# Reading a Helical Site on an Inovirus Gp2 Family Protein

## The target and its site

What does this surface ask of a binder? The target is an Inovirus Gp2 family protein from Gammaproteobacteria, and the sequence shown may be only one domain of it. In filamentous phages, Gp2 is the protein that nicks DNA to start replication.

Target sequence: MTHSQHLPYGPLNQCYLDRIEATLMASLNTHPRLMVVRIDLRIPDNGQYSDNQLSYDTPTFFMNTGPNLISRFTKSLKAQVTAEQYAKLKKGKRVHPCDINFVWTREYSQNNKPHYHLALFVNRDRYHSLGNKNAPGSFAWIIKKAWASALGLPVDEFSTLVHIPENPIYALNHNAPHQMFLEQLYPVLNRLSYLAKEKTKIYGTGQRNFGCSNPKKMVLRG

The site is mostly two helical stretches, L17 to N29 and H178 to S193, plus the loop just before H178. Leucines dominate it, with polar groups such as E21, Y186 and N190 among them.

The binder is a 66-residue, three-helix miniprotein. Helix 1 and helix 2 face the target, joined by a short loop from N17 to F20, while helix 3 lies mostly behind.

Starting binder: SEEEKVFEILYKILKENGHFYEVIFEFLIQHVKKEIKKSNSKELKKLLEKAEKLKEEFKEERKKEQ

Co-folded model of the target and the binder:
């Protein structure tokens, strides 16, 4: 039996697989009812990059694609989730806390232009769907605002840079009966394995092709 | 049986995604242990014993391949 025959989708990066697994485990331990969301983040064609990226022609606008791009996206996303929580609490409404974890990989198109595949791990008691992707106030719109903000672009003109693929949402309940939990877990693991596939080589960009949330140690409150 | 259906799904998951075996077994075993505390079921204790044995076999098989 050859080792390559045990990989369900061909050669996979084992380091990425280990980090995906740790992130999923930490997310399920934090939020027993979890939503896993697959999204793709794209860069516009005719923008001027802030770093040493390829450009086609005279750019029509300026955007910020520096090395902290995904970090700016995730910080903006978390800030909006926190702001929504405070607004609801100010109105006396109950709101579930939501620690968002993530895994991302960067790939390059045949035009040597980067795009990103992300999985978000979200408290399903806070958000159980993406909502209407075109409606302000939906979770999908929060994601679109965060990406536009990370790029320094107006969301109304660039909201389609966030692509929502087919079957973007998976629910996990680690308190479900054993058979149901395994049935829920199976498609999630299949979908997450895709993020660990080798797709393109890194060509001197100085940026990582993979990243994830680092699980934080539990802090006891005295 | 209910046990047979759980293992059929478990084997399918491990065949396709065995590189995630720790998360698969951790949450399965955690769930079964919780249910044993509630019901003291002999069937659940057998399920737990089989799941733990399979986890160790799978872990050892992965060590040989590395």
């Amino acid at each position: 039996m050859t080792h390559s025959q045990h990989l369900p989708y061909g050669p996979l990066n084992q380091c990425y697989l280990d980090r995906i697994e740790a992130t999923l485990m930490a997310s399920l331990n934090t939020h027993p009812r979890l939503m896993v969301v697959r999204i793709d983040l794209r860069i516009p064609d005719n923008g001027q990059y802030s770093d040493n990226q390829l450009s086609y022609d005279t750019p029509t606008f300026f955007m910020n694609t520096g090395p902290n791009l995904i970090s700016r996206f995730t910080k903006s996303l978390k800030a909006q989730v926190t702001a929504e929580q405070y607004a609801k609490l100010k109105k006396g409404k109950r709101v579930h806390p939501c620690d968002i974890n993530f895994v991302w990989t960067r790939e390059y198109s045949q035009n040597n232009k980067p795009h990103y595949h992300l999985a978000l791990f979200v408290n399903r008691d806070r958000y159980h769907s993406l909502g209407n992707k075109n409606a302000p106030g939906s979770f999908a719109w929060i994601i679109k605002k965060a990406w536009a903000s990370a790029l320094g672009l107006p969301v109304d003109e660039f909201s389609t840079l966030v692509h929502i693929p087919e079957n973007p949402i998976y629910a996990l309940n680690h308190n479900a009966p054993h058979q149901m939990f395994l049935e829920q877990l199976y498609p999630v693991l299949n979908r997450l394995s895709y993020l660990a596939k080798e797709k393109t080589k890194i060509y001197g960009t100085g940026q990582r092709n993979f990243g994830c949330s680092n699980p934080k140690k539990m802090v006891l409150r005295g | 049986s209910e046990e047979e259906k759980v293992f059929e799904i478990l084997y399918k998951i491990l065949k396709e995604n065995g590189h995630f075996y720790e998360v698969i077994f951790e949450f399965l075993i955690q769930h079964v242990k919780k249910e044993i505390k509630k019901s003291n079921s002999k069937e659940l204790k057998k399920l737990l014993e089989k799941a733990e044995k399979l986890k160790e076999e799978f872990k050892e098989e992965r060590k040989k391949e590395q």

Every structure here is a model, and every effect on binding is computed from such models, not measured.

## The loop and the helices beside it

Problem. The first candidate carries E16D at the end of helix 1, with V32I and K34R on helix 2. What happens when three side chains change but keep their general character?

Solution. The set is predicted to be beneficial and becomes the current lead. D16 keeps E16's hydrogen bond and packing with target Y186, and I32 still rests on H178. The clearest difference is R34, which now hydrogen-bonds to the backbone of H174, where K34 made only slight contact with N175. Arginine's larger charged, polar head may help, though the three edits are not separated.

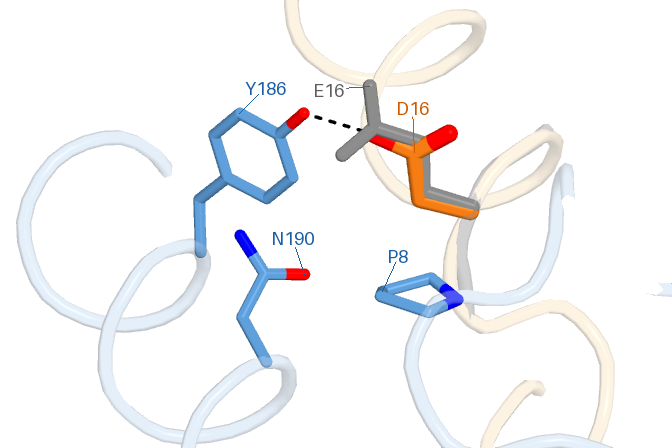
Close-up of E16D in orange over the old side chain in gray, with target residues P8, Y186 and N190 in blue. These views use one predicted model apiece and draw its polar contacts as dashes; the description keeps to bonds found in a majority of the models.

Problem. I9V trims a side chain midway along helix 1, and V23I enlarges one near the start of helix 2. Can the two greasy residues trade sizes?

Solution. Together they are predicted to be strongly deleterious, so the lead stands. Yet V9 still packs on L182, and I23 keeps all of V23's contacts with E21, L24 and M25. The losses lie elsewhere, including R34's bond to H174. Perhaps the larger isoleucine crowds its surroundings, but this pair alone cannot show it.

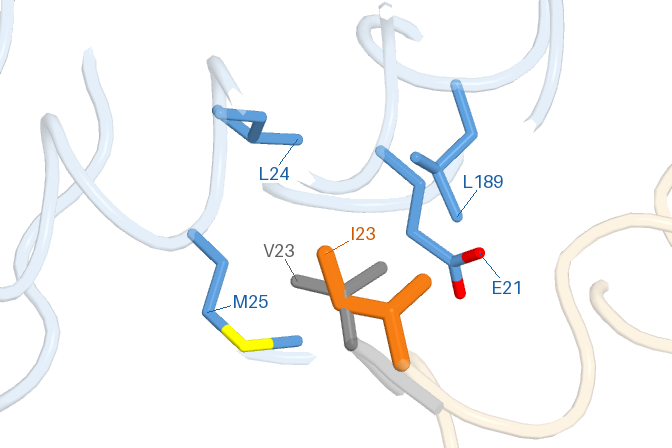
Close-up of V23I, with target residues E21, L24, M25 and L189.

Problem. D16N removes a charge at the end of helix 1, and F20A cuts a loop aromatic to a stub. How much do these two positions matter?

Solution. This candidate is predicted to be strongly deleterious and is dropped. In the lead, D16 bonds to Y186, while F20 packs on L17, I20, E21, L189, L192 and S193. The model finds no reliable placement for the variant, so its new contacts cannot be read. Alanine is too small to fill F20's space, a likely part of the problem, but D16N came with it.

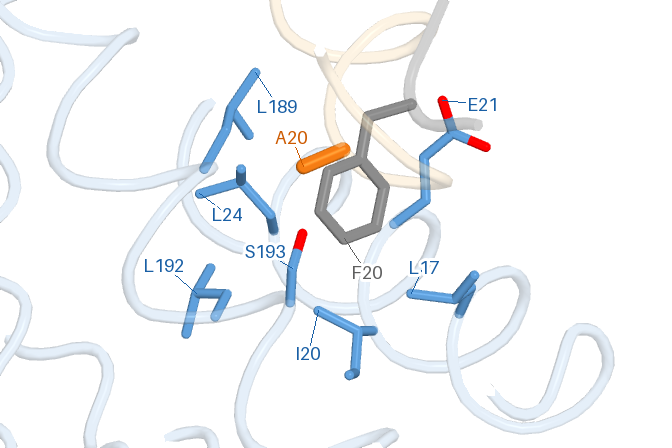
Close-up of F20A, laid onto the earlier design's pose, with target residues L17, I20, E21, L24, L189, L192 and S193.

Problem. Four edits arrive together: I13V on helix 1, N17Y in the loop, F27L in the middle of helix 2, and S39Y far along helix 2. Does the interface gain or lose?

Solution. The set is predicted to be beneficial and is carried forward as the current lead. V13 keeps Y186 but gives up L182. Y17 keeps a hydrogen bond to N190, loses the one to S193, and adds packing on L7 and Y186. L27 holds M25, L28, H174 and F181, losing only N29, and its backbone now bonds to H174. Residue 39 touches nothing steadily in either form. The broad aromatic ring of Y17 is a plausible contributor, but no edit is isolated.

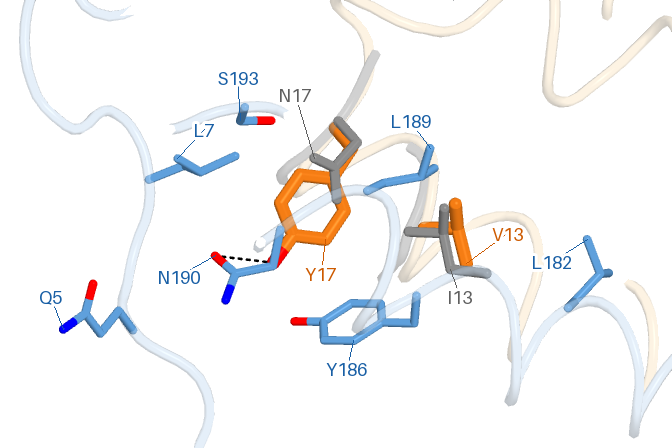
Close-up of N17Y and I13V, with target residues Q5, L7, L182, Y186, L189, N190 and S193.

## H19 and the outer contacts

Problem. K12W on helix 1, H19W in the loop, and Q30H and E35T on helix 2 bring in more aromatic surface. Is that welcome?

Solution. It is predicted to be strongly deleterious, and the lead is unchanged. In the lead, K12 packs on Y186, Q30 on H174, and H19 on L7, L12 and L17 while bonding to S193. E35 only grazes H178. The variant has no dependable modelled position, so which edit does the harm stays open; the bulk of two tryptophans is one suspect.

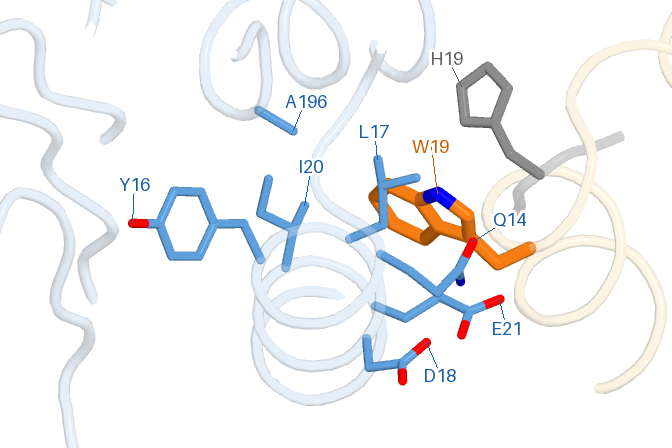
Close-up of H19W, laid onto the earlier design's pose, with target residues Q14, Y16, L17, D18, I20, E21 and A196.

Problem. K5Y sits near the start of helix 1, and R34N toward the far end of helix 2. Can a new aromatic at one edge pay for a shorter side chain at the other?

Solution. The exchange is predicted to be deleterious, and the lead stays. Y5 keeps Q179 and adds packing and a hydrogen bond to E183. N34, however, loses every steady contact, where R34 had bonded to N175 and the backbone of H174. The binder also shifts in its modelled pose. Asparagine is shorter and uncharged, which probably explains the lost reach.

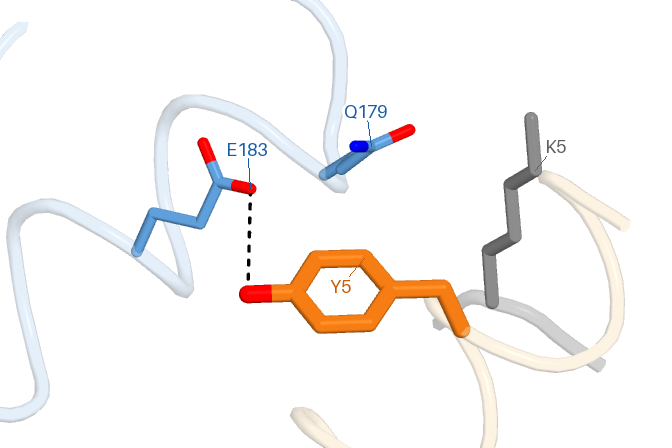
Close-up of K5Y, with target residues Q179 and E183.

Problem. V6S makes a helix 1 residue polar, while H19W returns with different company. Does the loop tolerate tryptophan now?

Solution. The pair is predicted to be strongly deleterious, and the lead holds. W19 keeps L12, L17 and the bond to S193, and swaps L7 for H3 and H6. S6 replaces V6's packing on H178 and Q179 with one hydrogen bond to H178. Losing greasy surface at position 6 may hurt, but H19W could equally be to blame.

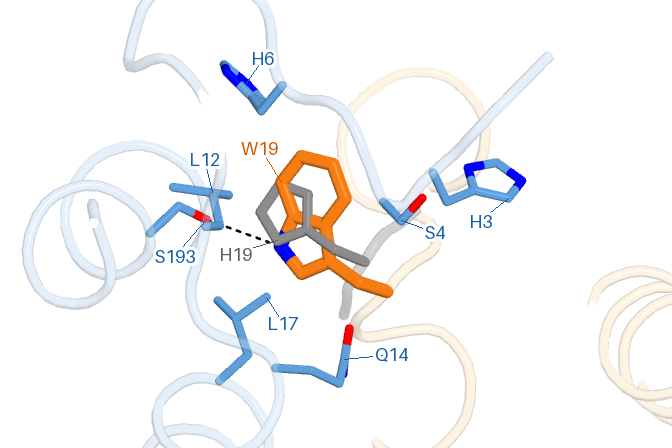
Close-up of H19W, with target residues H3, S4, H6, L12, Q14, L17 and S193.

## L27, F20 and the E21 side

Problem. D16N also returns, now with L27V in the middle of helix 2. What do a lost charge and a slightly shorter side chain do?

Solution. They are predicted to be strongly deleterious, and the lead survives. N16 has no steady contact, so the bond to Y186 is gone. V27 touches only F181, losing M25, L28 and H174. Valine's smaller size fits that loss, though the two edits share the blame.

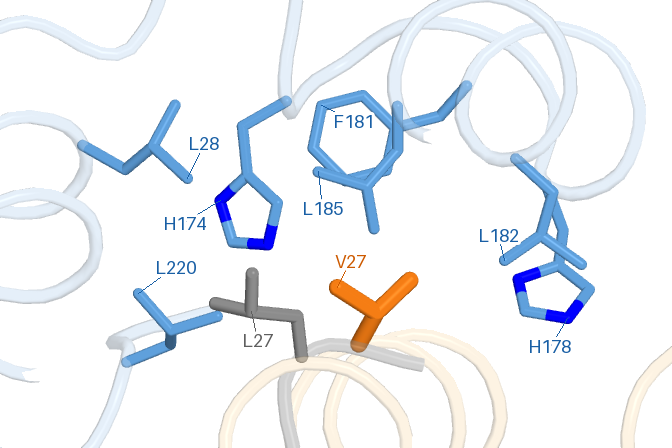
Close-up of L27V, with target residues L28, H174, H178, F181, L182, L185 and L220.

Problem. K5R, F20L, L27N and L47F spread across helix 1, the loop, helix 2 and helix 3. Can leucine stand in for F20 while L27 turns polar?

Solution. The set is predicted to be strongly deleterious, and the lead is kept. R5 still packs on Q179, and position 47 matters little to the contacts. L20 keeps L17 but loses I20, E21, L189 and S193, while N27 barely meets M25. The pose moves, and Y21 picks up some of the lost contacts. A polar amide suits this greasy patch poorly, a likely but unisolated cause.

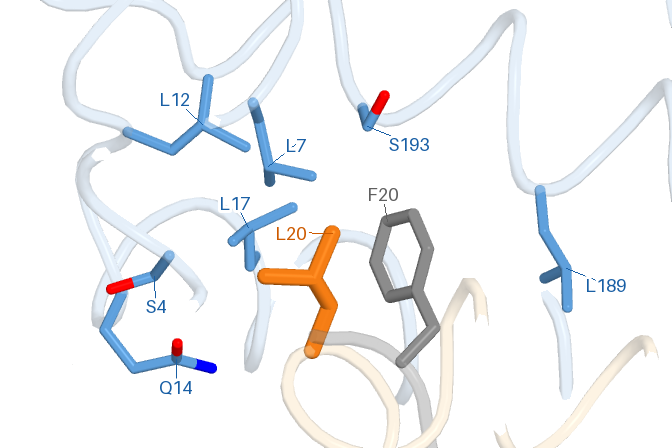
Close-up of F20L, with target residues S4, L7, L12, Q14, L17, L189 and S193.

Problem. V23I comes back, this time with E4D near the start of helix 1. Does it fare differently without I9V?

Solution. It is again predicted to be strongly deleterious, and the lead remains. Residue 4 has no steady contact before or after. I23 packs on E21, L24 and M25 but loses its backbone bond to E21. V23I is the edit common to both failures, so its added bulk becomes a stronger suspect.

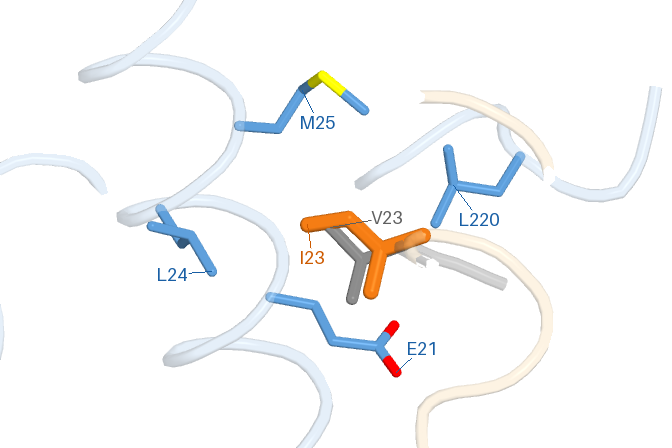
Close-up of V23I, with target residues E21, L24, M25 and L220.

Problem. V6Q and K12M alter helix 1, V23Y puts a large aromatic on helix 2, and L44P falls in helix 3. Do more contacts mean a better design?

Solution. Not here: the set is predicted to be deleterious, and the lead stays. Y23 keeps E21 and M25 and adds M218, V219 and L220. M12 still packs on Y186, Q6 loses H178, and P44 gives up a slight touch on H178. But the pose shifts, and H19 loses L12 and L17. Tyrosine's size may force that shift, though any of the four could contribute.

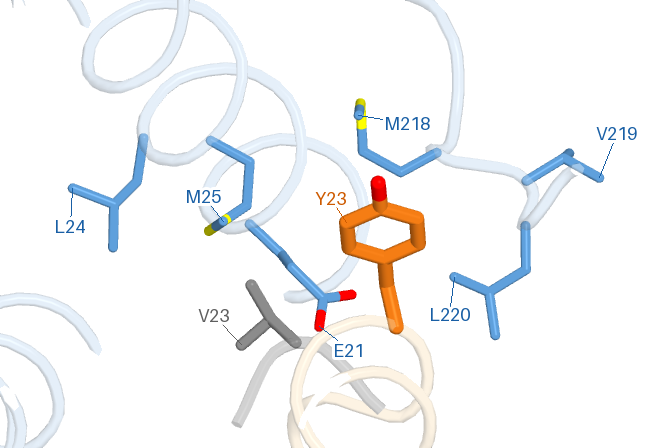
Close-up of V23Y, with target residues E21, L24, M25, M218, V219 and L220.

Problem. F20W enlarges the loop aromatic, and V23N makes its helix 2 neighbour polar. Is any aromatic good enough at position 20?

Solution. The pair is predicted to be strongly deleterious, and the lead is retained. W20 keeps L17 and reaches H3, S4 and L12, but abandons I20, E21, L189 and S193. N23 even adds a side-chain hydrogen bond to E21. The pose shifts, perhaps because tryptophan is too large for F20's place, though V23N is not cleared.

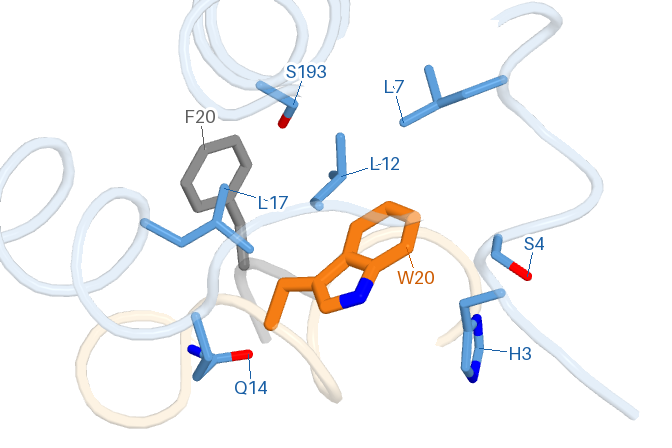
Close-up of F20W, with target residues H3, S4, L7, L12, Q14, L17 and S193.

## The H178 end and the face of helix 1

Problem. H31S shrinks a side chain on helix 2, and A51T changes helix 3. What follows from giving up a ring?

Solution. The candidate is predicted to be beneficial and becomes the current lead. H31 packed on H174, N175, A176 and H178 and bonded to the backbone of A176; S31 keeps only a hydrogen bond to H178. Residue 51 has no steady contact. F20 regains L192 and L28 adds L182, but these small changes do not really explain the gain.

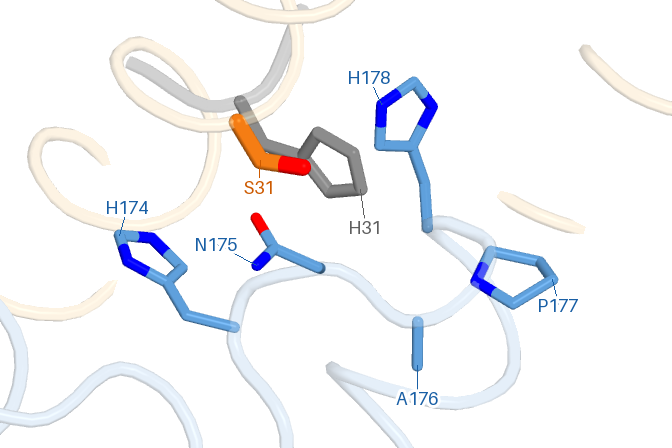
Close-up of H31S, with target residues H174, N175, A176, P177 and H178.

Problem. L10V trims helix 1, and E26I replaces a charge on helix 2 with a greasy side chain. Does extra hydrophobic surface help beside M25?

Solution. The pair is predicted to be strongly deleterious, and the lead stands. I26 keeps M25 and adds L220, but V10 barely reaches L182. K5 loses Q179, and H19 loses its bond to S193. Valine's smaller size may weaken the hold on L182, but the E26I effect cannot be told apart.

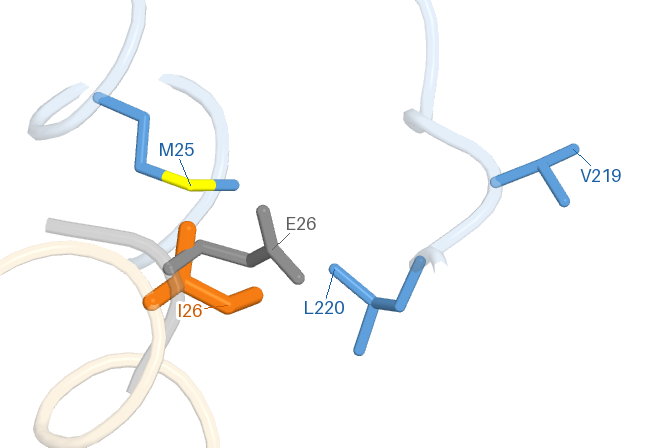
Close-up of E26I, with target residues M25, V219 and L220.

Problem. I9V reappears with E22K and V23A, both at the start of helix 2. What if position 23 shrinks, and a negative charge near E21 turns positive?

Solution. The set is predicted to be neutral, so the lead is not replaced. V9 keeps Q179, L182 and E183, and A23 keeps E21 and M25. K22 removes the like charge near E21 and forms a backbone bond to it. Because the smaller side chains preserve the main contacts, little net change is plausible, although opposing effects could also cancel.

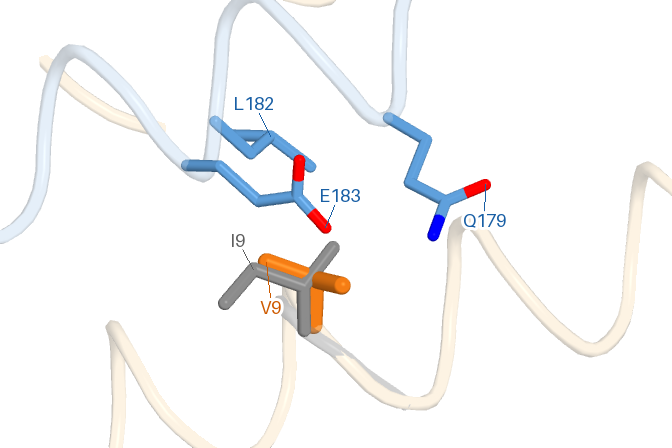
Close-up of I9V, with target residues Q179, L182 and E183.

The best design overall is therefore the lead set by H31S and A51T, which is predicted to be strongly beneficial relative to the starting binder.

Final binder: SEEEKVFEILYKVLKDYGHFYEVIFELLIQSIKREIKKYNSKELKKLLEKTEKLKEEFKEERKKEQ

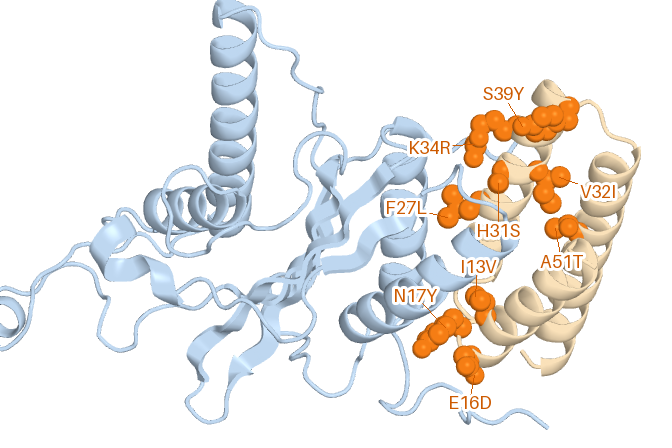
The whole final complex, target pale blue and binder pale orange, with side chains that differ from the start as orange spheres.

## What this target wants from a binder

The predictions favor a greasy core with polar contacts around it. F20 is its loop anchor, set among L17, I20, E21, L189, L192 and S193; alanine, leucine and tryptophan all appear only in losing sets, so phenylalanine is the safe choice. L27 suits M25, L28, H174 and F181, whereas sets with valine or asparagine there fare badly. Position 23 seems to want a small side chain: alanine is tolerated in a neutral set, while isoleucine, tyrosine and asparagine each come with losses.

On helix 1, keep V6 and L10 greasy against H178, Q179 and L182; I9 can apparently shorten to valine. Keep an acid at position 16 for Y186, since both sets with asparagine lose. In the loop, keep H19 near S193, because tryptophan fails in two sets, and favor Y17 beside N190. Near H174, R34 looks useful, while position 31 accepts a small serine.

Avoid oversized side chains around E21 and polar ones in the leucine patch, and do not judge a design by its number of contacts. Most of these edits came in groups, so these are leanings, each worth testing alone.